# Fitting a minibinder to a bacterial glutaredoxin

The target, a bacterial glutaredoxin, poses a problem of mixed chemistry. Its site combines nonpolar side chains and exposed loop backbone with a histidine and several positive charges. A binder must cover the oily parts while finding partners for any polar groups it buries.

Target sequence: MSKKVYVYALSTCVHCKNTKKFLEEEGIEYDHVDVDQLTGDEREKVVNEIKEYNPKLSFPTLVVDGEKVIVGLQKDEIKEACGK

Starting binder, 86 residues: GNGNEYGYEFVIEIIRQNEEGTDWVVDLYPVDPKLTKYSMIYLAYSLYEAERVAEEVLEEYNLEIVEIEEDYEGVIVKTIYARRRQ

Computed backbone of the complex, before any changes:
């Protein structure tokens, strides 16, 4: 089965856009959330989720299969985690 | 900065996201775009917090400051030009 990646991102973040493009180019399935587009309780909930994975609250933060956390566009680490 | 375009490896920008001053980002990026693992953006909720995040970034990556530019009335209110400590 292919690995599934979840990307915590900001909509205006170039590093995040490059990460999404890299995932697409590698054929890696992903979902994402643009945290800067959220408001109220939903934003607070997601920010707290990110902090549990990545206390620095930095972007992009990738979570592979709900387990492995990759902070930033770490191309080799992403490919290894996703079996590429 | 006038003499430092060739003396730094990284840039840290503190960027205002709204006029109220409640949303900020700290954007770290390398001069060499191939160093993608040094490309990171951080959320902060005040200018004070953003400046502390920038200090933490300098420490985390073992960077020394080459030059600082400030424009507290603009969108990019602070730019820190930095390089790796030896």
């Amino acid at each position: 089965m292919s690995k599934k990646v979840y990307v915590y991102a900001l909509s205006t973040c170039v590093h995040c856009k490059n990460t999404k493009k890299f995932l697409e180019e590698e054929g890696i399935e992903y979902d994402h959330v643009d945290v800067d587009q959220l408001t109220g309780d939903e934003r607070e909930k997601v920010v707290n989720e990110i902090k549990e994975y990545n206390p620095k609250l930095s972007f992009p933060t990738l979570v592979v299969d709900g387990e492995k956390v990759i902070v930033g566009l770490q191309k080799d680490e992403i490919k290894e985690a996703c079996g590429k | 900065g006038n003499g430092n375009e060739y003396g730094y490896e990284f840039v840290i920008e503190i960027i205002r996201q709204n006029e109220e001053g409640t949303d900020w980002v700290v954007d770290l990026y390398p001069v060499d775009p191939k160093l993608t693992k040094y490309s990171m953006i951080y959320l902060a909720y005040s200018l004070y917090e953003a400046e502390r995040v920038a200090e933490e970034v300098l420490e985390e990556y073992n960077l020394e400051i080459v030059e600082i530019e400030e424009d507290y009335e603009g969108v990019i209110v602070k730019t820190i030009y930095a390089r790796r400590r030896q």

All structures and binding effects here come from computation rather than measurement. Each mutant is made from, and compared with, the template, meaning the best design so far.

## 1. S39P+L43E

The binder's loop residue S39 rests against target H15. Binder L43, in strand 3, contacts target L10, L57 and F59 and forms a backbone hydrogen bond with L57. The predicted effect of S39P+L43E on binding is strongly negative. No reliable bound structure emerges. Proline may strain the loop, or glutamate may bury a charge among nonpolar groups; the pair cannot separate these explanations.

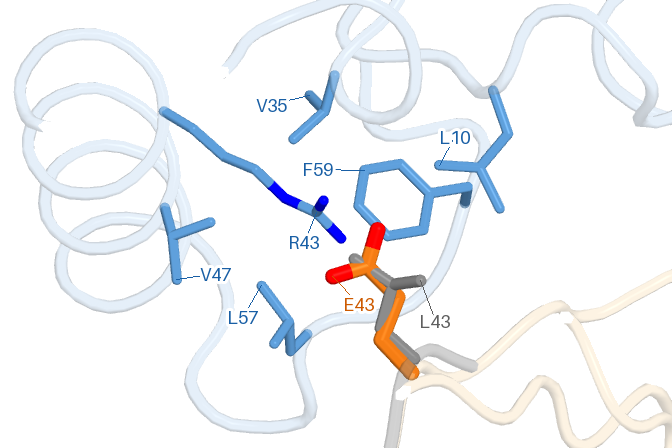
L43E laid onto the template's pose near target L10, L57 and F59, with the old side chain gray, the new one orange and target residues blue. In every panel, a dashed line is a polar contact in that particular model; the text follows the consensus of the predictions, so the two can differ.

## 2. E60I

Binder E60, in helix 2, lies against target K56 and forms a salt bridge with it. The E60I mutant is dropped, with much weaker predicted binding. Its placement is uncertain, but isoleucine cannot pair with lysine's charge, a likely cause.

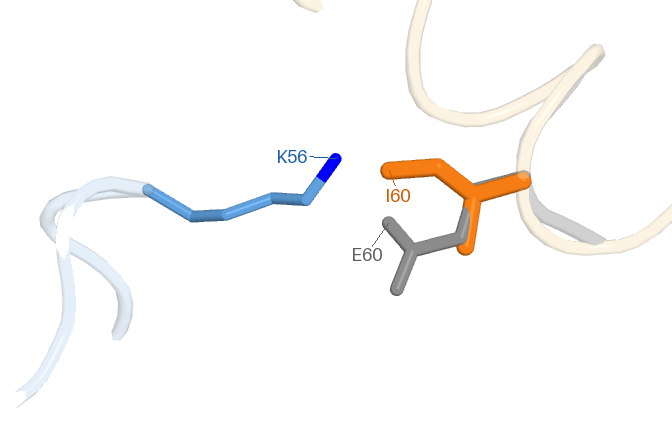
E60I laid onto the template's pose beside target K56.

## 3. E60Y

Tyrosine now replaces the same salt-bridging glutamate. Predicted binding gets much worse, again without a dependable pose. A ring and a hydroxyl apparently cannot substitute for a negative charge opposite target K56.

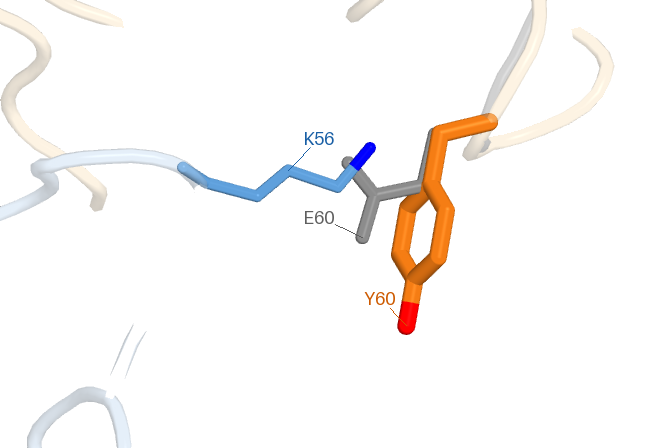
E60Y laid onto the template's pose beside target K56.

## 4. I41V

Binder I41, in strand 3, touches target L10, C13 and F59 and pairs its backbone with F59. The predicted outlook for I41V is neutral, so isoleucine stays. Valine retains C13 and the hydrogen bond but loses the other packing, suggesting that the extra reach matters little.

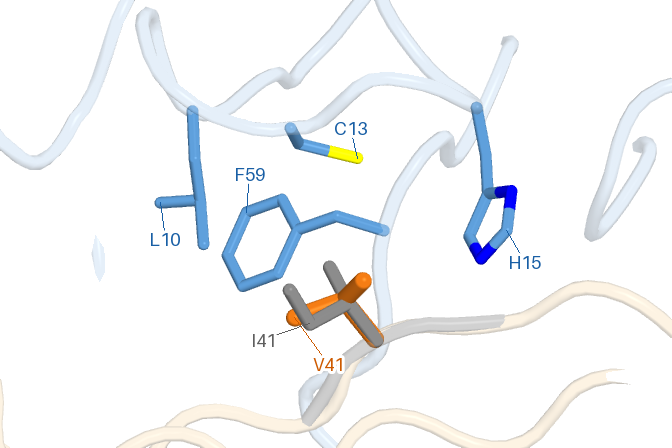
I41V with target L10, C13, H15 and F59.

## 5. S39A

This replacement removes the hydroxyl from binder S39, beside target H15. S39A is predicted to improve binding greatly and becomes the template. Alanine still touches H15, while binder K37 gains contact with target Q74 and binder M40 loses target F59. Serine has no evident hydrogen bond to the target, so a methyl group may be cheaper to bury.

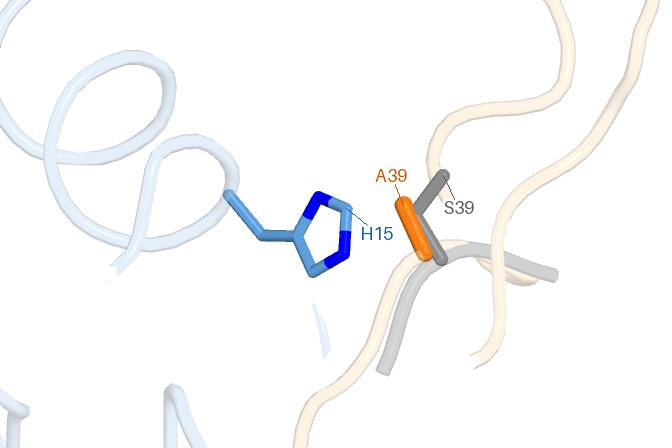
S39A beside target H15.

## 6. Y29R+Y45E

Binder Y29, in strand 2, grazes target H15, and the loop residue Y45 brushes target R43, V47 and L57. We would expect this mutant to bind more weakly than the template, and it is set aside. R29 remains marginal, and E45 makes no lasting contact despite the nearby arginine. Losing the ring at 45 may matter, but either replacement could be responsible.

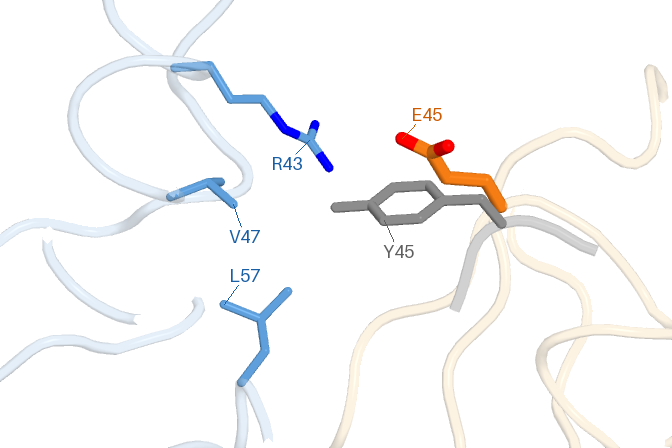
Y45E near target R43, V47 and L57.

## 7. Y42L+E60K

Binder Y42, in strand 3, lies against target S58, while binder E60 pairs with target K56. The computed effect is strongly negative, and no trustworthy pose results. Lysine facing lysine should repel, consistent with the earlier replacements at 60. The contribution of Y42L remains unknown.

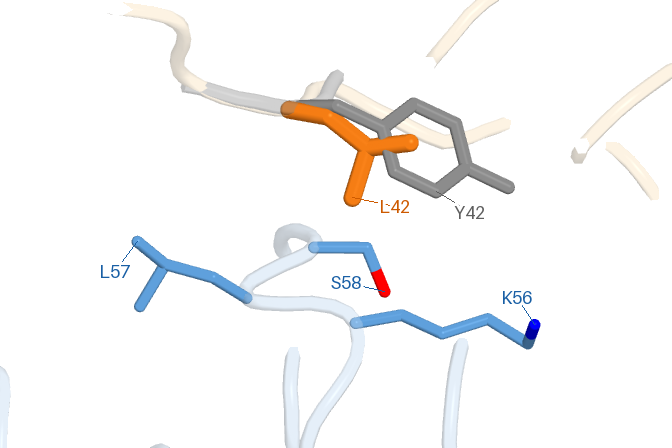
Y42L laid onto the template's pose near target K56, L57 and S58.

## 8. K37E+Y45F

The binder's loop residue K37 touches target Q74, and Y45 skims target R43, V47 and L57. This mutant is predicted to bind better and becomes the template. F45 settles against L57, E37 only grazes target L73 and Q74, and binder L43 loses target L10. Removing the hydroxyl may help the ring pack, and glutamate may suit the site's positive charge, but neither replacement is isolated.

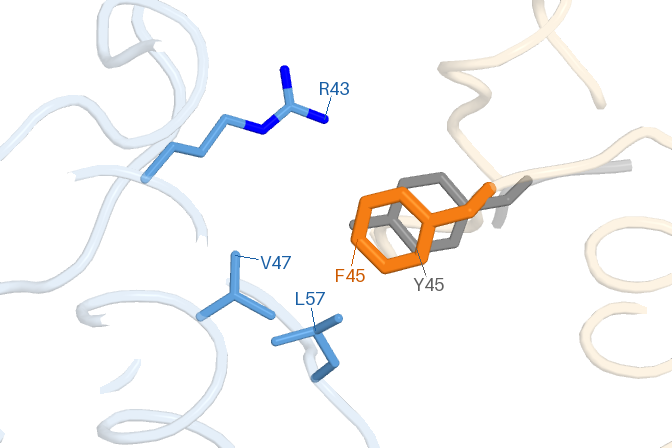
Y45F near target R43, V47 and L57.

## 9. D27A+I41V

Binder D27, in strand 2, hydrogen-bonds to target H15, and I41 contacts target L10, C13 and F59. Modelled binding gets much worse. A27 loses steady contact, while V41 keeps C13 and its backbone bond to F59. Because I41V alone is neutral in the starting design, the lost bond to H15 is the likelier cause.

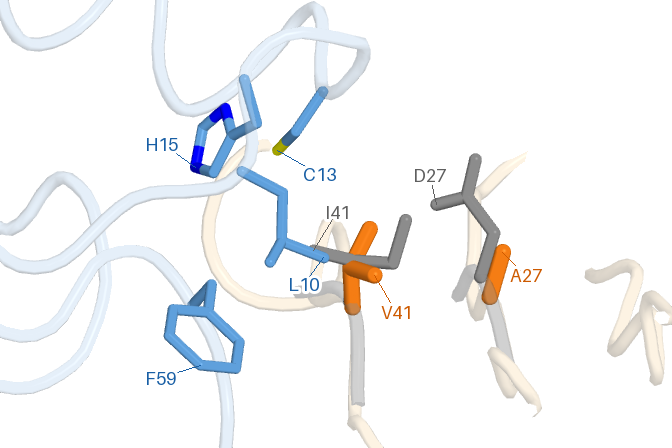
D27A+I41V with target L10, C13, H15 and F59.

## 10. F45L+E60K

Binder F45 rests on target L57, and E60 forms the salt bridge to target K56. The predicted outlook is strongly negative. Neither new side chain holds a steady contact. Charge reversal at 60 could explain the loss by itself, leaving the cost of F45L uncertain.

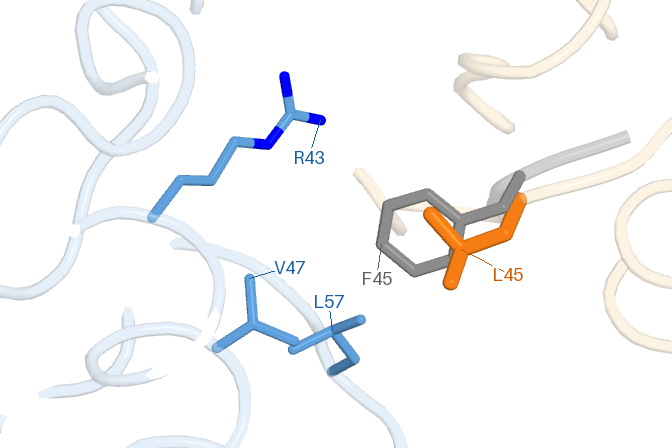
F45L near target R43, V47 and L57.

## 11. T36P

The binder's loop residue T36 touches target L73 and hydrogen-bonds to its backbone. T36P is predicted to impair binding. Proline, which cannot donate a hydrogen bond, hardly reaches L73. The backbone bond from binder L28 to target H15 also disappears, suggesting a disturbance beyond the loop.

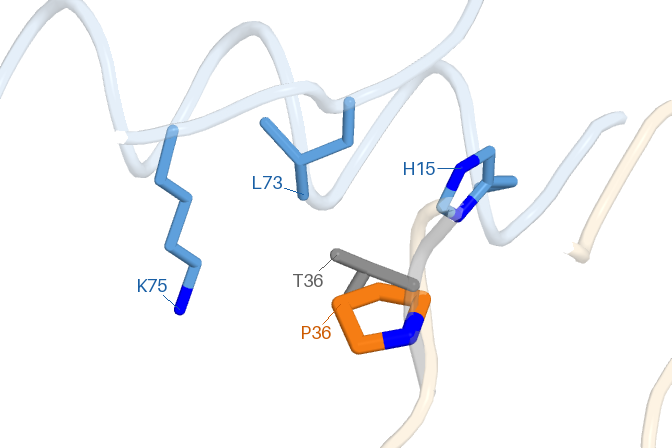
T36P near target H15, L73 and K75.

## 12. L43Q

In the current template, binder L43 meets target L57 through both packing and a backbone hydrogen bond. We would expect L43Q to bind far more weakly. Both interactions survive, so the contacts do not explain the loss. Placing a polar amide in nonpolar surroundings may be costly.

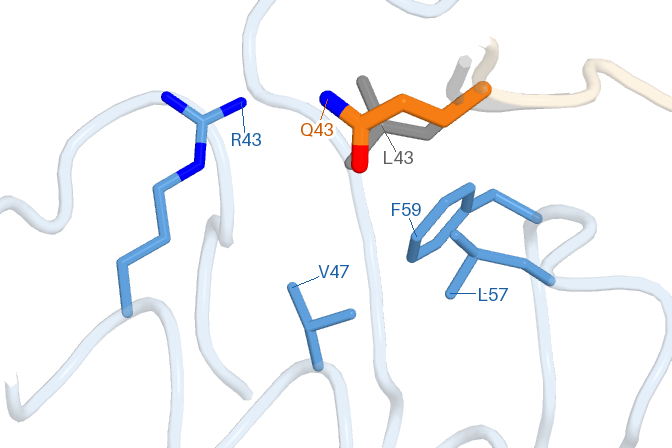
L43Q among target R43, V47, L57 and F59.

## 13. M40E+F45M

Binder M40, in strand 3, covers target S58, V71 and G72, while F45 touches target L57. The predicted effect is strongly negative. E40 gains a salt bridge to target K56 and a hydrogen bond to S58 and still touches V71, but M45 loses steady contact. The new bonds may not repay the cost of stripping water from glutamate, or the missing ring may dominate.

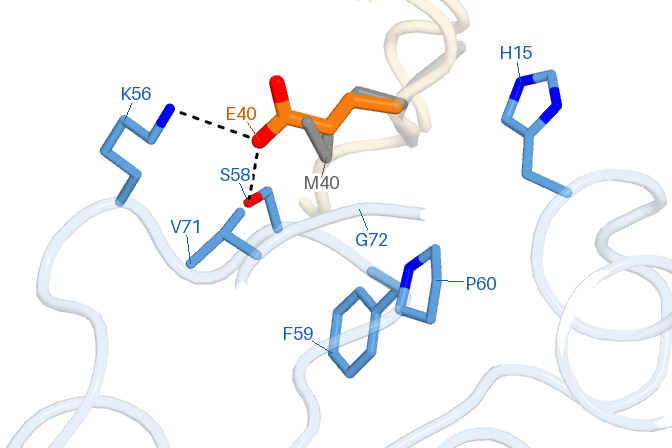
M40E near target K56, S58, V71 and G72.

## 14. M40L

Leucine now replaces the methionine lying across target S58, V71 and G72. The M40L mutant is kept as the template, with better predicted binding. Of those contacts, only V71 remains, so broader coverage cannot be the reason. Leucine is less flexible and may lose less freedom on binding.

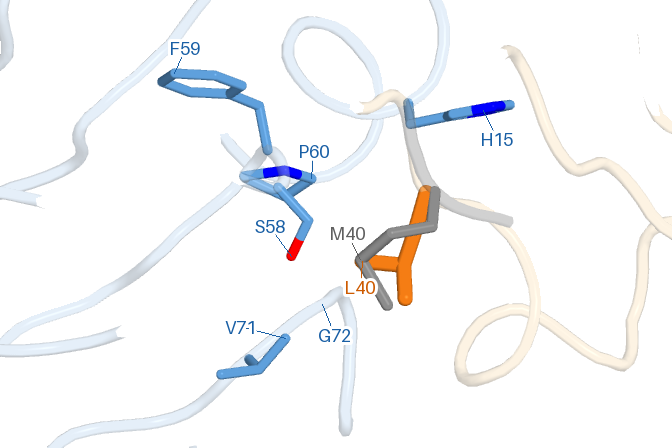
M40L near target S58, V71 and G72.

## 15. L40I

Binder L40 rests against target V71. With L40I, predicted binding stays about where it was, and leucine is retained. Isoleucine also touches V71, suggesting that either branched nonpolar shape fits.

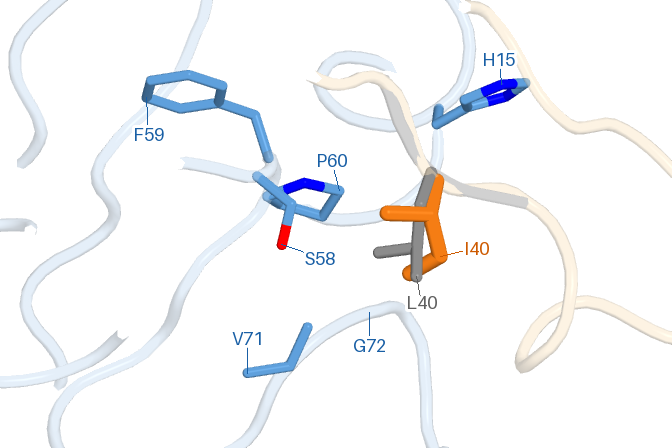
L40I near target S58, V71 and G72.

## 16. L43K

Lysine replaces binder L43, which touches target L57 and bonds to its backbone. The predicted outlook is negative. Both interactions persist, but binder D23 loses its salt bridge to target R43. The added positive charge may disturb that pair, and, like glutamine, lysine brings a polar tip to a largely nonpolar patch.

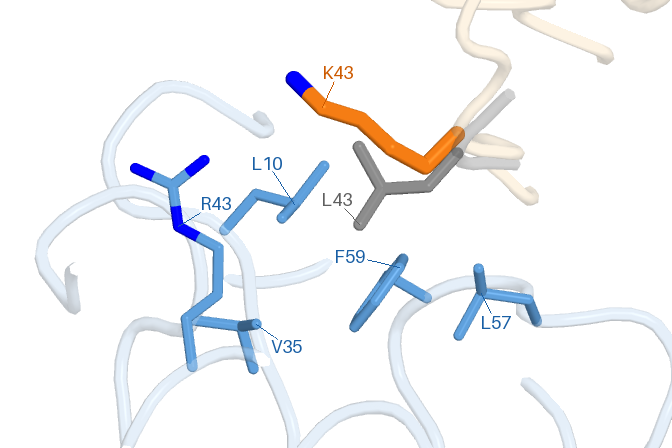
L43K among target L10, R43, L57 and F59.

## 17. L43I

This replacement moves the branch point of binder L43, the partner of target L57. L43I is predicted to impair binding. Isoleucine touches target L10, L57 and F59, but the backbone bond is lost, as is the contact of binder F45 with L57. Branching next to the backbone may shift the strand, so nonpolar character alone seems insufficient.

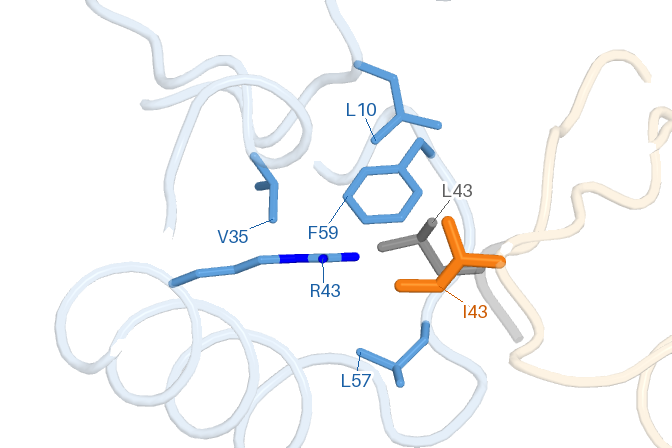
L43I among target L10, L57 and F59.

## 18. D27N

Binder D27 hydrogen-bonds to target H15, and asparagine offers a similar shape without the charge. We would expect binding on par with the template, which stays unchanged. N27 preserves the bond. Taken with D27A+I41V, this suggests that hydrogen bonding matters more here than charge.

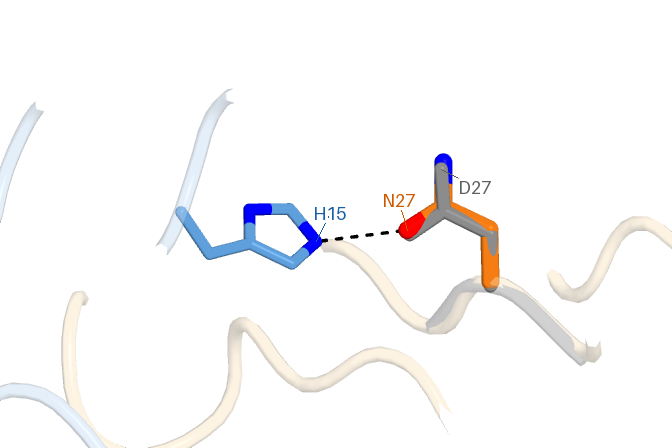
D27N beside target H15.

## What the predictions favor

The best design is mutant 14, carrying K37E+S39A+M40L+Y45F. Its interface is modelled with confidence, and its predicted binding is far better than that of the starting binder.

Final binder: GNGNEYGYEFVIEIIRQNEEGTDWVVDLYPVDPKLTEYALIYLAFSLYEAERVAEEVLEEYNLEIVEIEEDYEGVIVKTIYARRRQ

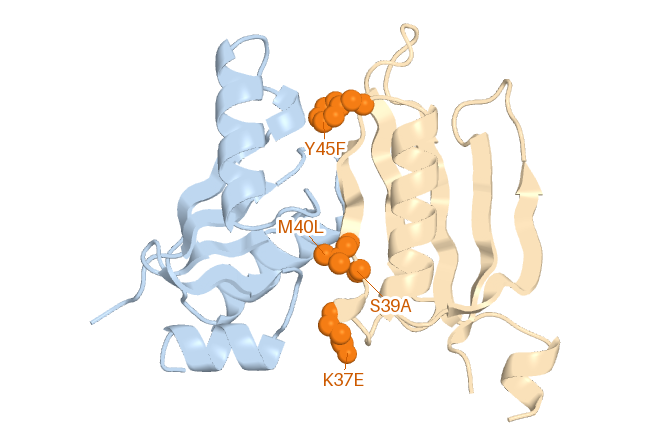
The final complex, with the target pale blue, the binder pale orange and side chains that differ from the start shown as orange spheres.

The predictions favor a binder strand whose backbone pairs with target F59 and L57 through positions 41 and 43. Position 41 accepts isoleucine or valine, whereas 43 prefers leucine to every alternative tried. Nonpolar side chains suit the neighboring binder positions: alanine at 39 against target H15, leucine or isoleucine at 40 against target V71, and probably phenylalanine at 45 against target V47 and L57, although 45 is never varied alone.

Around this core, the models favor glutamate at binder position 60 for target K56, aspartate or asparagine at 27 for target H15, and threonine at 36 for the backbone of target L73. Binder D23, L28 and Y42 also meet the target, but their individual importance is untested. The predictions argue against removing the negative charge at 60, putting proline at 36, and placing polar or β-branched side chains at 43, even where a replacement appears to add contacts.